User: The target is the lactose/cellobiose-specific IIB subunit of a PTS system from Anaerococcus. How does this 85-residue minibinder sit on it?

Target: MKVIVACANGAGTSLMMMNKIKQAFKELDYKGKLDISHCSLSEGKSTGRNADVIFCAINFTKDFDALKSKGVEIIGMKNILSKDEAIEKIKEHNLLEK

Starting design: SKMATVTSKSGDEYTLGILKFEENGKPKYVAVLMYIDKNGNPDYAEVVVPADVSEKELIKLILDEGERKGWKDAKELDIELKDDN

Backbone model:
């Protein structure tokens, strides 16, 4: 499964968000292959067509509407630093089945 | 990495994250302070510094950055960091 973590703030913020999502997949004992990267919102929009999933802050999910129409799953998080919220989103979107 | 979630005296909730990483062969800290505004929109303050500063100084820098962004109660936060590895 290819996952992109896109953030409007600096590269450090997206790195932390990605690390929380990786911890969430590990805690859930994801058995599949996880290909996860982090980038800017702009980079996520230009490269995201090749992703299965894009995580971003919940107030930016509409920035990815064009990709959503192409079958990319767009997941918004309120607290981007929360492992517990990442766990909830992974379960809600059935990502462990991918 | 180290994390804290703290409610200010005015009732605003903040999340602080600190991570040590390497950039161009040099160790650095990044600190991120997250705030959810009154409209329910998350916003973030970030600082990146060489990893030769103390944790206390790094916390001061990120709280100063929150204040510069207009988060007036950020300087009132009583931060207690915990490992989250």
């Amino acid at each position: 499964m290819k996952v992109i973590v896109a953030c409007a703030n600096g590269a450090g913020t997206s790195l932390m968000m990605m690390n929380k999502i990786k911890q969430a997949f590990k805690e859930l004992d994801y058995k599949g292959k996880l290909d996860i990267s982090h980038c800017s919102l702009s980079e996520g929009k230009s490269t995201g067509r090749n992703a299965d999933v894009i995580f971003c802050a919940i107030n930016f999910t509409k920035d990815f509407d064009a990709l959503k129409s192409k079958g990319v799953e767009i997941i918004g998080m309120k607290n981007i630093l929360s492992k517990d919220e990442a766990i909830e989103k992974i379960k809600e979107h059935n990502l462990l089945e991918k | 990495s180290k994390m804290a979630t703290v409610t200010s005296k005015s009732g605003d909730e903040y999340t602080l994250g600190i991570l040590k990483f390497e950039e161009n062969g040099k160790p650095k800290y990044v600190a991120v302070l997250m705030y959810i505004d009154k409209n329910g929109n998350p916003d973030y303050a970030e600082v990146v510094v060489p990893a030769d500063v103390s944790e206390k100084e790094l916390i001061k820098l990120i709280l100063d950055e929150g204040e510069r962004k207009g988060w007036k109660d950020a300087k009132e936060l009583d931060i207690e960091l915990k490992d989250d590895n």

Expert: All structures and effects on binding here are computed predictions, not measurements. The binder lays a sheet against the target's helices and loops. Its L19, F21, V30 and V32 cover target G12, T13, L15, M16 and L81, while its T15, M34 and I36 follow the target loop from K78 to L81.

Binder P42 touches target N59, binder Y44 meets target N9 and I80, and binder E46 hydrogen-bonds to target T13. Target K20 lies against binder M3 and forms a salt bridge with binder D84.

User: Taking that as the parent sequence, what does L19F/Y44V do?

Expert: Predicted binding is about the same, so the parent sequence stays. The larger F19 keeps target L15 and M16 and reaches N19. The smaller V44 retains target N9 but gives up I80, which binder M34 picks up. The substitutions may be individually neutral or may offset each other.

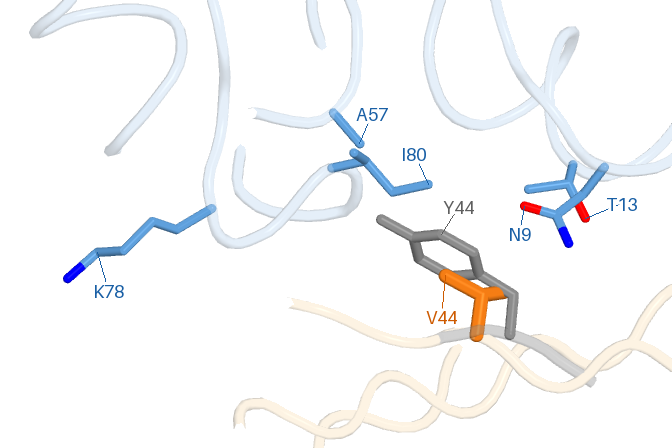
Y44V, with the old side chain gray, the new one orange, and target N9, K78 and I80 among the residues in blue. In every panel, a dashed line is a polar contact in that particular model; some don't hold up in repeat predictions, and the text doesn't count them.

User: What about I18V/N41E/Y44E?

Expert: This mutant is predicted to bind better and becomes the parent sequence. E44 trades the ring's contacts with target N9 and I80 for a hydrogen bond to N9, whose amide suits a carboxylate. Binder position 18 still only grazes target M16, and 41 loses a faint contact with target N59. The new bond may help, but no substitution is isolated.

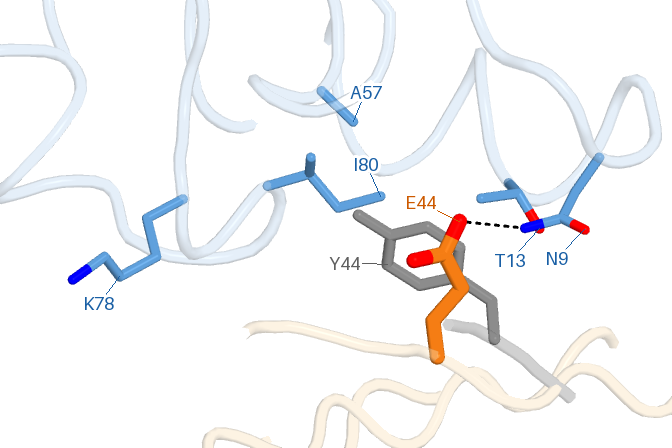
Y44E beside target N9, T13 and I80.

User: How does T15H/I36Y fare?

Expert: It is predicted to diminish binding and is dropped. H15 preserves the hydrogen bond to target N79 but loses threonine's contact with target L81. Y36 stays against target K78 and adds a hydrogen bond to its backbone. The bulkier pair may fit this loop less well despite that bond.

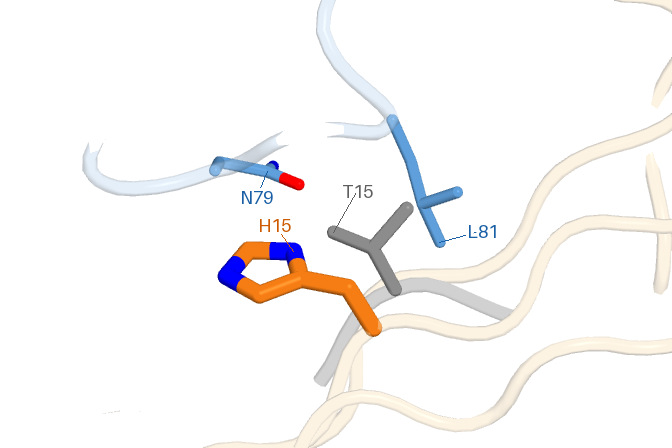
T15H beside target N79 and L81.

User: And M34A/V48I?

Expert: The pair is predicted to boost binding, and both are carried forward. M34 touched target N79, I80 and L81, whereas alanine keeps only L81. Meanwhile binder I36, P42 and E44 gain target N79, I58 and I80, respectively, so removing bulk may let the sheet settle. Position 48 has no lasting target contact either way, though it could contribute.

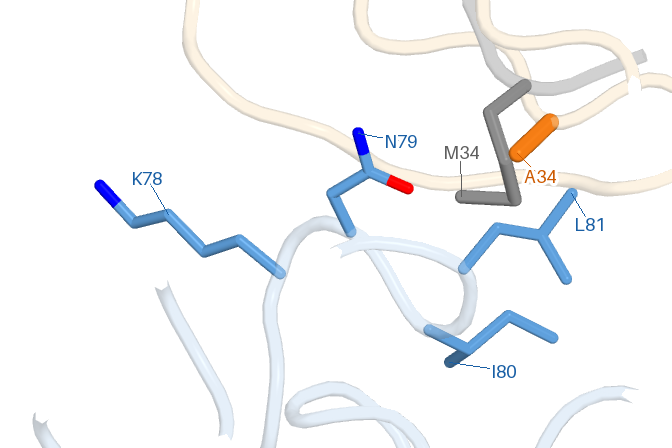
M34A along the target loop from K78 to L81.

User: What happens with L19Y/V32L?

Expert: This mutant is predicted to bind far worse and is discarded. In the parent sequence, L19 touches target L15, and V32 nestles among target T13, M16 and L81. Larger side chains might crowd that patch, but the mutant cannot be placed reliably, so its contacts are unknown.

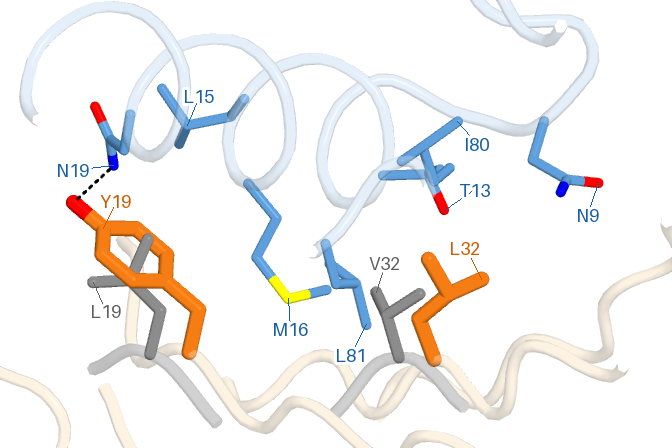
V32L and L19Y with target T13, L15, M16 and L81.

User: What does I36T/D84H change?

Expert: It is predicted to bind worse, so neither substitution stays. T36 remains against target K78 and hydrogen-bonds to its backbone, but loses N79. H84 gives up aspartate's salt bridge with target K20 and hydrogen bond to target Q23. Histidine is mostly uncharged, so the missing charge pair is a plausible cost.

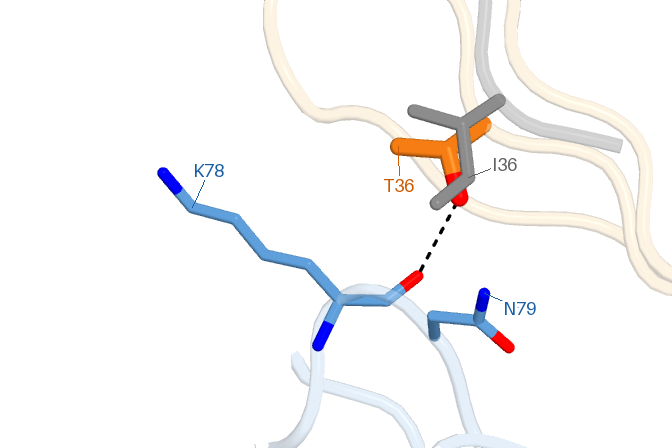
I36T beside target K78 and N79.

User: How about P42D/E44W?

Expert: These are predicted to diminish binding greatly and are not kept. Binder P42 rested on target I58 and N59, and binder E44 on target I80. No trustworthy arrangement emerges for the mutant, so it is only a guess that charge at 42 or bulk at 44 disrupts the fit.

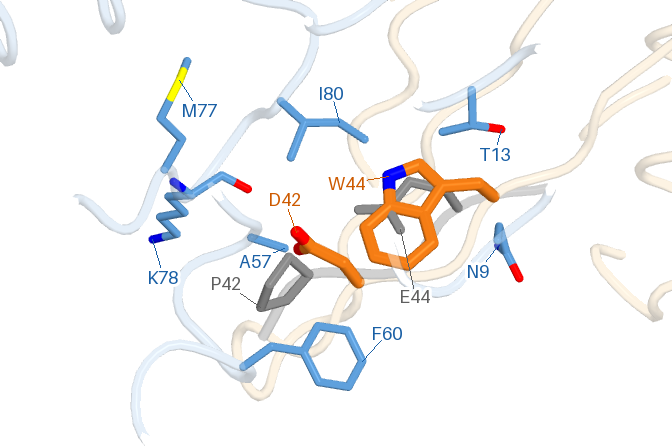
E44W and P42D with target N9, A57, K78 and I80.

User: And V32A/E44Y?

Expert: The mutant is predicted to bind worse, leaving the parent sequence unchanged. A32 still touches target T13, M16 and L81. Y44 keeps target I80, adds A57 and hydrogen-bonds to the K78 backbone. These contacts do not explain the decline, though alanine may fill valine's space less completely.

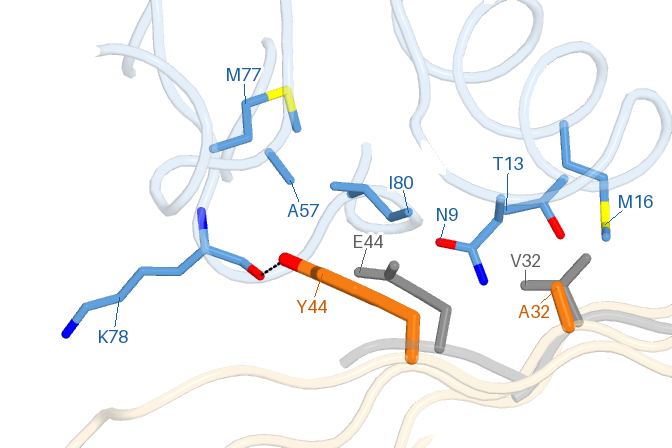
E44Y and V32A with target T13, M16, A57, K78 and I80.

User: What comes of S1L/D84Q?

Expert: It is predicted to diminish binding and is set aside. Binder position 1 goes from brushing target Q23 to leaning on target M16. Neutral Q84 only skims target K20 and Q23, losing the salt bridge and hydrogen bond. As with D84H, removing the negative charge may be responsible.

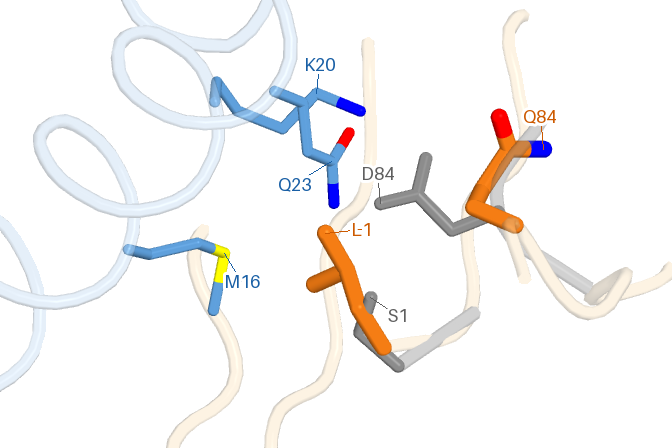
S1L and D84Q near target M16, K20 and Q23.

User: What about G17S/A34V?

Expert: Predicted binding is far worse, and the mutant is rejected. G17 lightly touched target M16 and L81, while serine lies against L81 and hydrogen-bonds to target N79. Binder position 34 leaves target L81 for N59 and F60, as the binder adopts a different pose. The original arrangement may lack room for these side chains together.

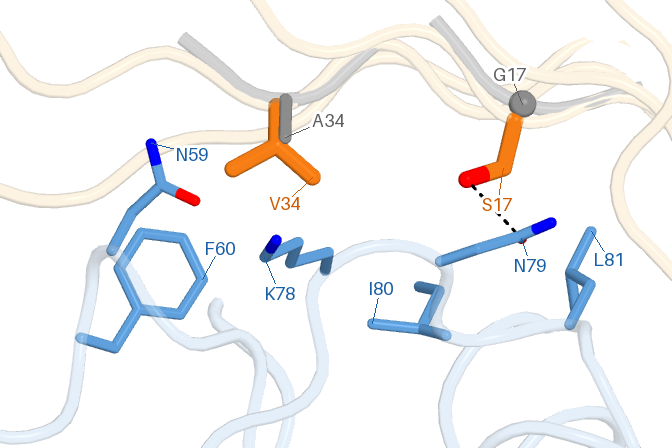
G17S and A34V, with the old binder laid onto the new pose, near target N59, F60, N79 and L81.

User: How does D12Y/E67I compare?

Expert: It is predicted to boost binding and becomes the parent sequence. Neither position 12, on a binder strand, nor 67, on its helix, steadily contacts the target before or after. Elsewhere, binder L19 regains target M16 and binder I36 loses target N79. The binder sheds negative charge, but the contacts offer no clear explanation.

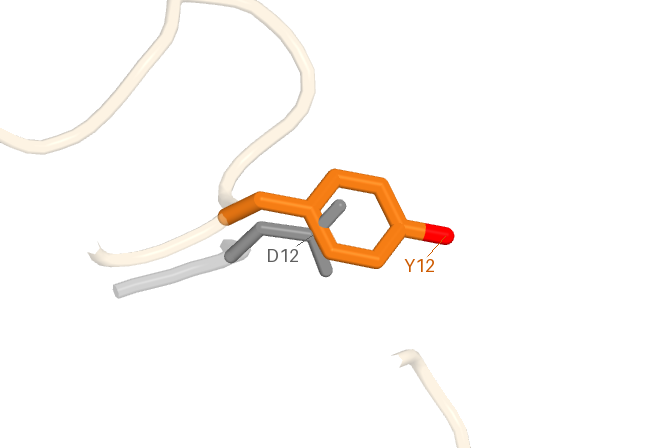
D12Y, with no target residue close enough to draw.

User: What does T15V/L19E/V32A do?

Expert: This mutant is predicted to bind much worse and goes no further. V15 keeps target L81 but lacks the hydroxyl to bond with N79. E19 keeps target M16 and exchanges target L15 for a hydrogen bond to target N19, placing charge beside a nonpolar patch. A32 loses target L81. Any of these could contribute.

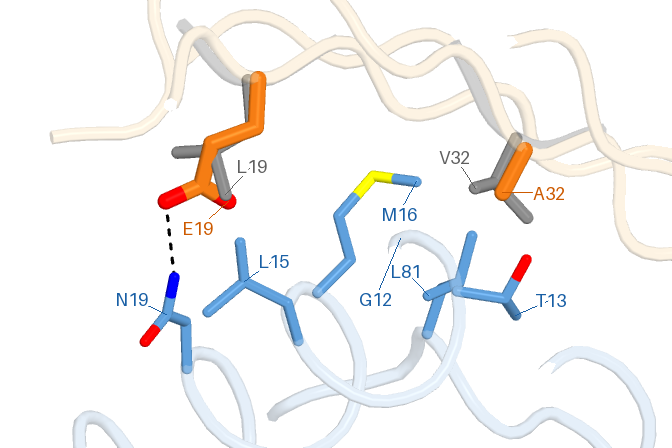
V32A and L19E with target L15, M16, N19 and L81.

User: And L16V/A45E?

Expert: They are predicted to diminish binding, so the parent sequence stands. Before and after, binder position 16 only grazes target L81, and 45 only grazes target N9. Those contacts explain little; an effect on the binder's own sheet is possible.

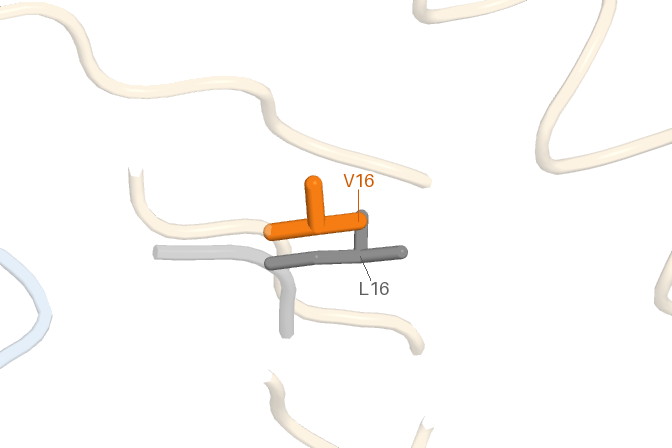
L16V, with no target residue near enough to show.

User: How does P42Q/D84Q turn out?

Expert: Far worse binding is predicted, and neither is retained. Q42 gains a backbone hydrogen bond to target N59 and touches I80, but loses proline's snug contact with target I58 and N59. Q84 again forfeits the salt bridge with target K20. The new contacts apparently fail to compensate.

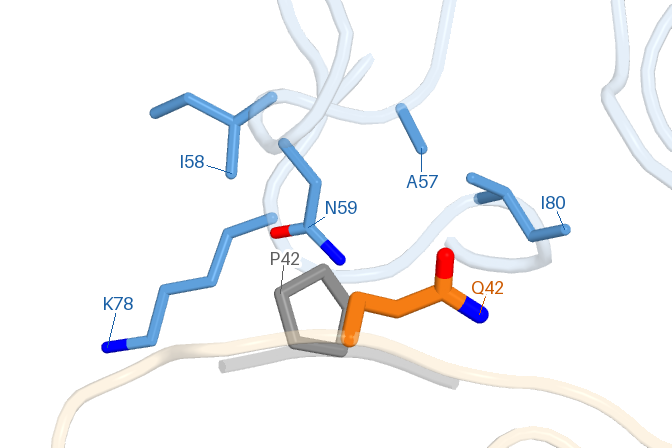
P42Q beside target I58, N59 and I80.

User: What about S1Q/P42E?

Expert: This pair is predicted to diminish binding sharply and is dropped. Q1 replaces serine's glancing contacts with a hydrogen bond to target N19. E42 touches target A57, N59 and K78 and hydrogen-bonds to N59, but loses I58. Proline's compact, rigid ring may matter more here than added polar bonds.

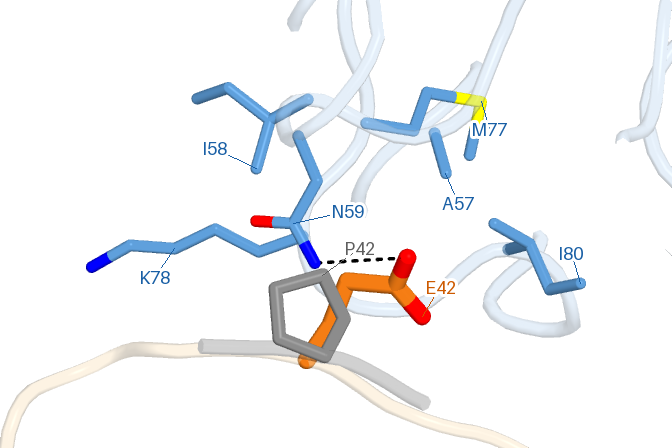
P42E beside target A57, I58, N59 and K78.

User: What happens with T15I/D84I?

Expert: The mutant is predicted to bind far worse and is not adopted. Isoleucine's side chain can supply neither binder T15's hydrogen bond to target N79 nor binder D84's salt bridge with target K20. That may be the cause, though the modelled placement is too uncertain to show new contacts.

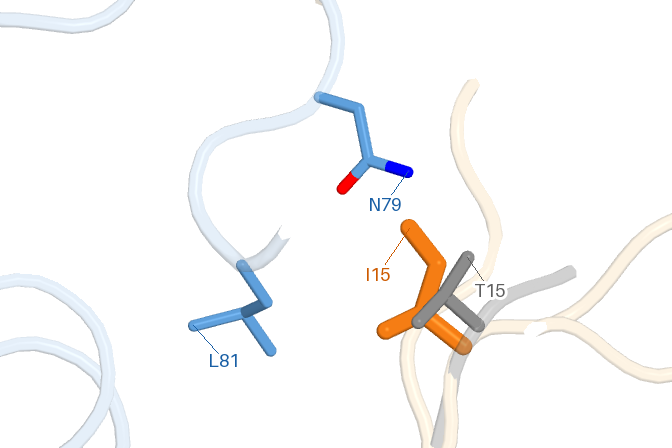
T15I with target N79 and L81.

User: And L16Y/E46S?

Expert: These are predicted to diminish binding greatly, so both are discarded. E46 lay against target G10 and G12, hydrogen-bonding to the backbone of G12 and T13 and to the T13 side chain. The shorter serine keeps only that side-chain bond. Binder position 16 still just brushes target L81, making the lost carboxylate the likelier cause.

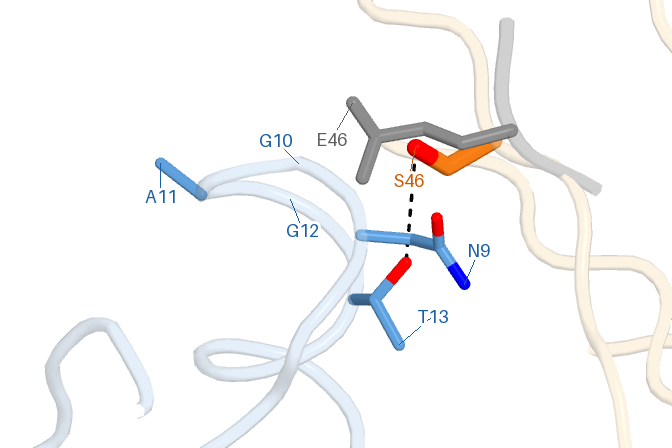
E46S beside the target stretch from N9 to T13.

User: How does T5N/Y29Q fare?

Expert: It is predicted to bind better and becomes the parent sequence. Both positions lie on binder strands and make no lasting target contact in either version, so the contacts leave this gain unexplained.

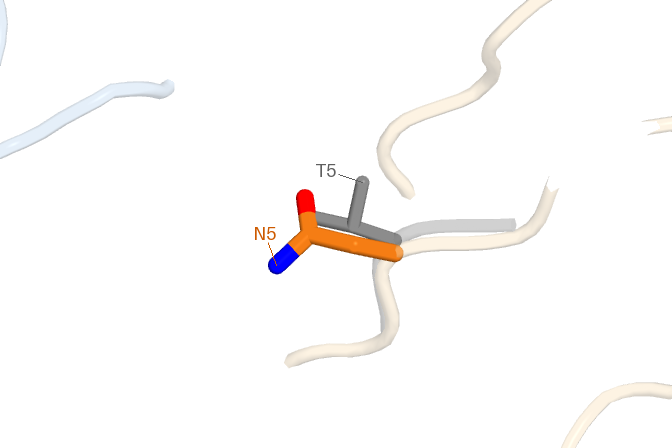
T5N, with no target residue within drawing range.

User: What does M3E/E46R do?

Expert: This mutant is predicted to bind far worse, and the parent sequence is kept. E3 turns methionine's contact with target K20 into a salt bridge. R46, however, abandons target G10, G12 and T13 for N9, hydrogen-bonding to its backbone. Backbone NH groups at the start of a helix favor negative charge, which would fit the declines with both serine and arginine.

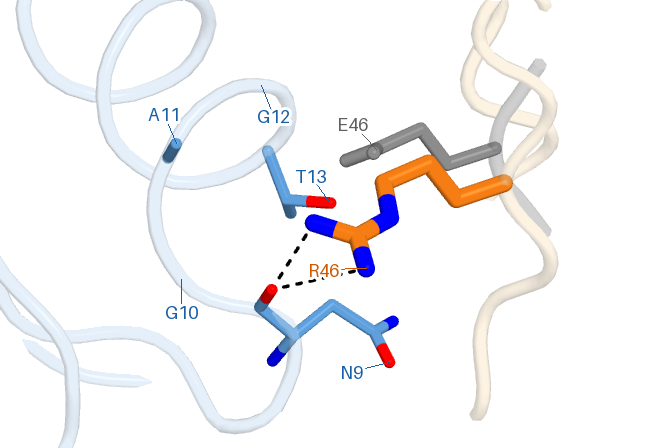
E46R near target N9, G10, G12 and T13.

User: Which design is best overall?

Expert: The one carrying T5N/D12Y/I18V/Y29Q/M34A/N41E/Y44E/V48I/E67I. It is predicted to bind far better than the starting design, with a confidently modelled interface.

Final design: SKMANVTSKSGYEYTLGVLKFEENGKPKQVAVLAYIDKNGEPDEAEVIVPADVSEKELIKLILDEGIRKGWKDAKELDIELKDDN

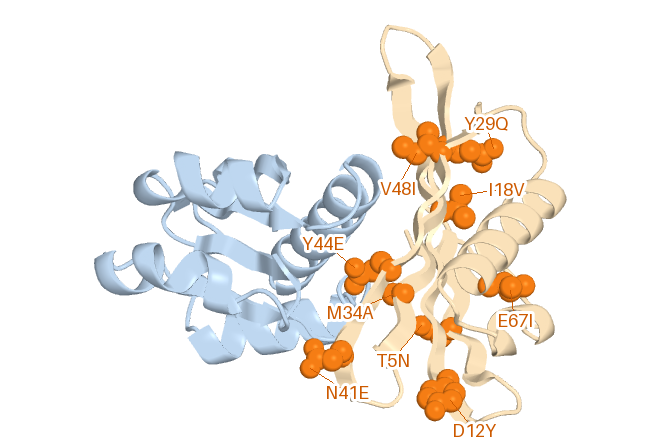
The final complex, with the target pale blue, the binder pale orange and side chains that differ from the start as orange spheres.

User: What does this target want from a binder?

Expert: The predictions favor a nonpolar sheet face bordered by polar anchors. Binder L19, F21, V30 and V32 cover the patch around target G12, L15, M16 and L81. Around them, glutamate at 46 caps the target helix at G12 and T13, aspartate at 84 pairs with target K20, and threonine at 15 bonds to target N79 while touching L81.

Along the target loops, they favor binder proline at 42 against I58 and N59, isoleucine at 36 against K78, a small alanine at 34 against L81, and glutamate over an aromatic ring at 44 near I80.

They disfavor removing the acids at 46 or 84, replacing T15 or P42, and resizing V32, even when new contacts appear. Since substitutions always came in groups, each preference is an inference, and some predicted gains came from positions with no steady contact at all.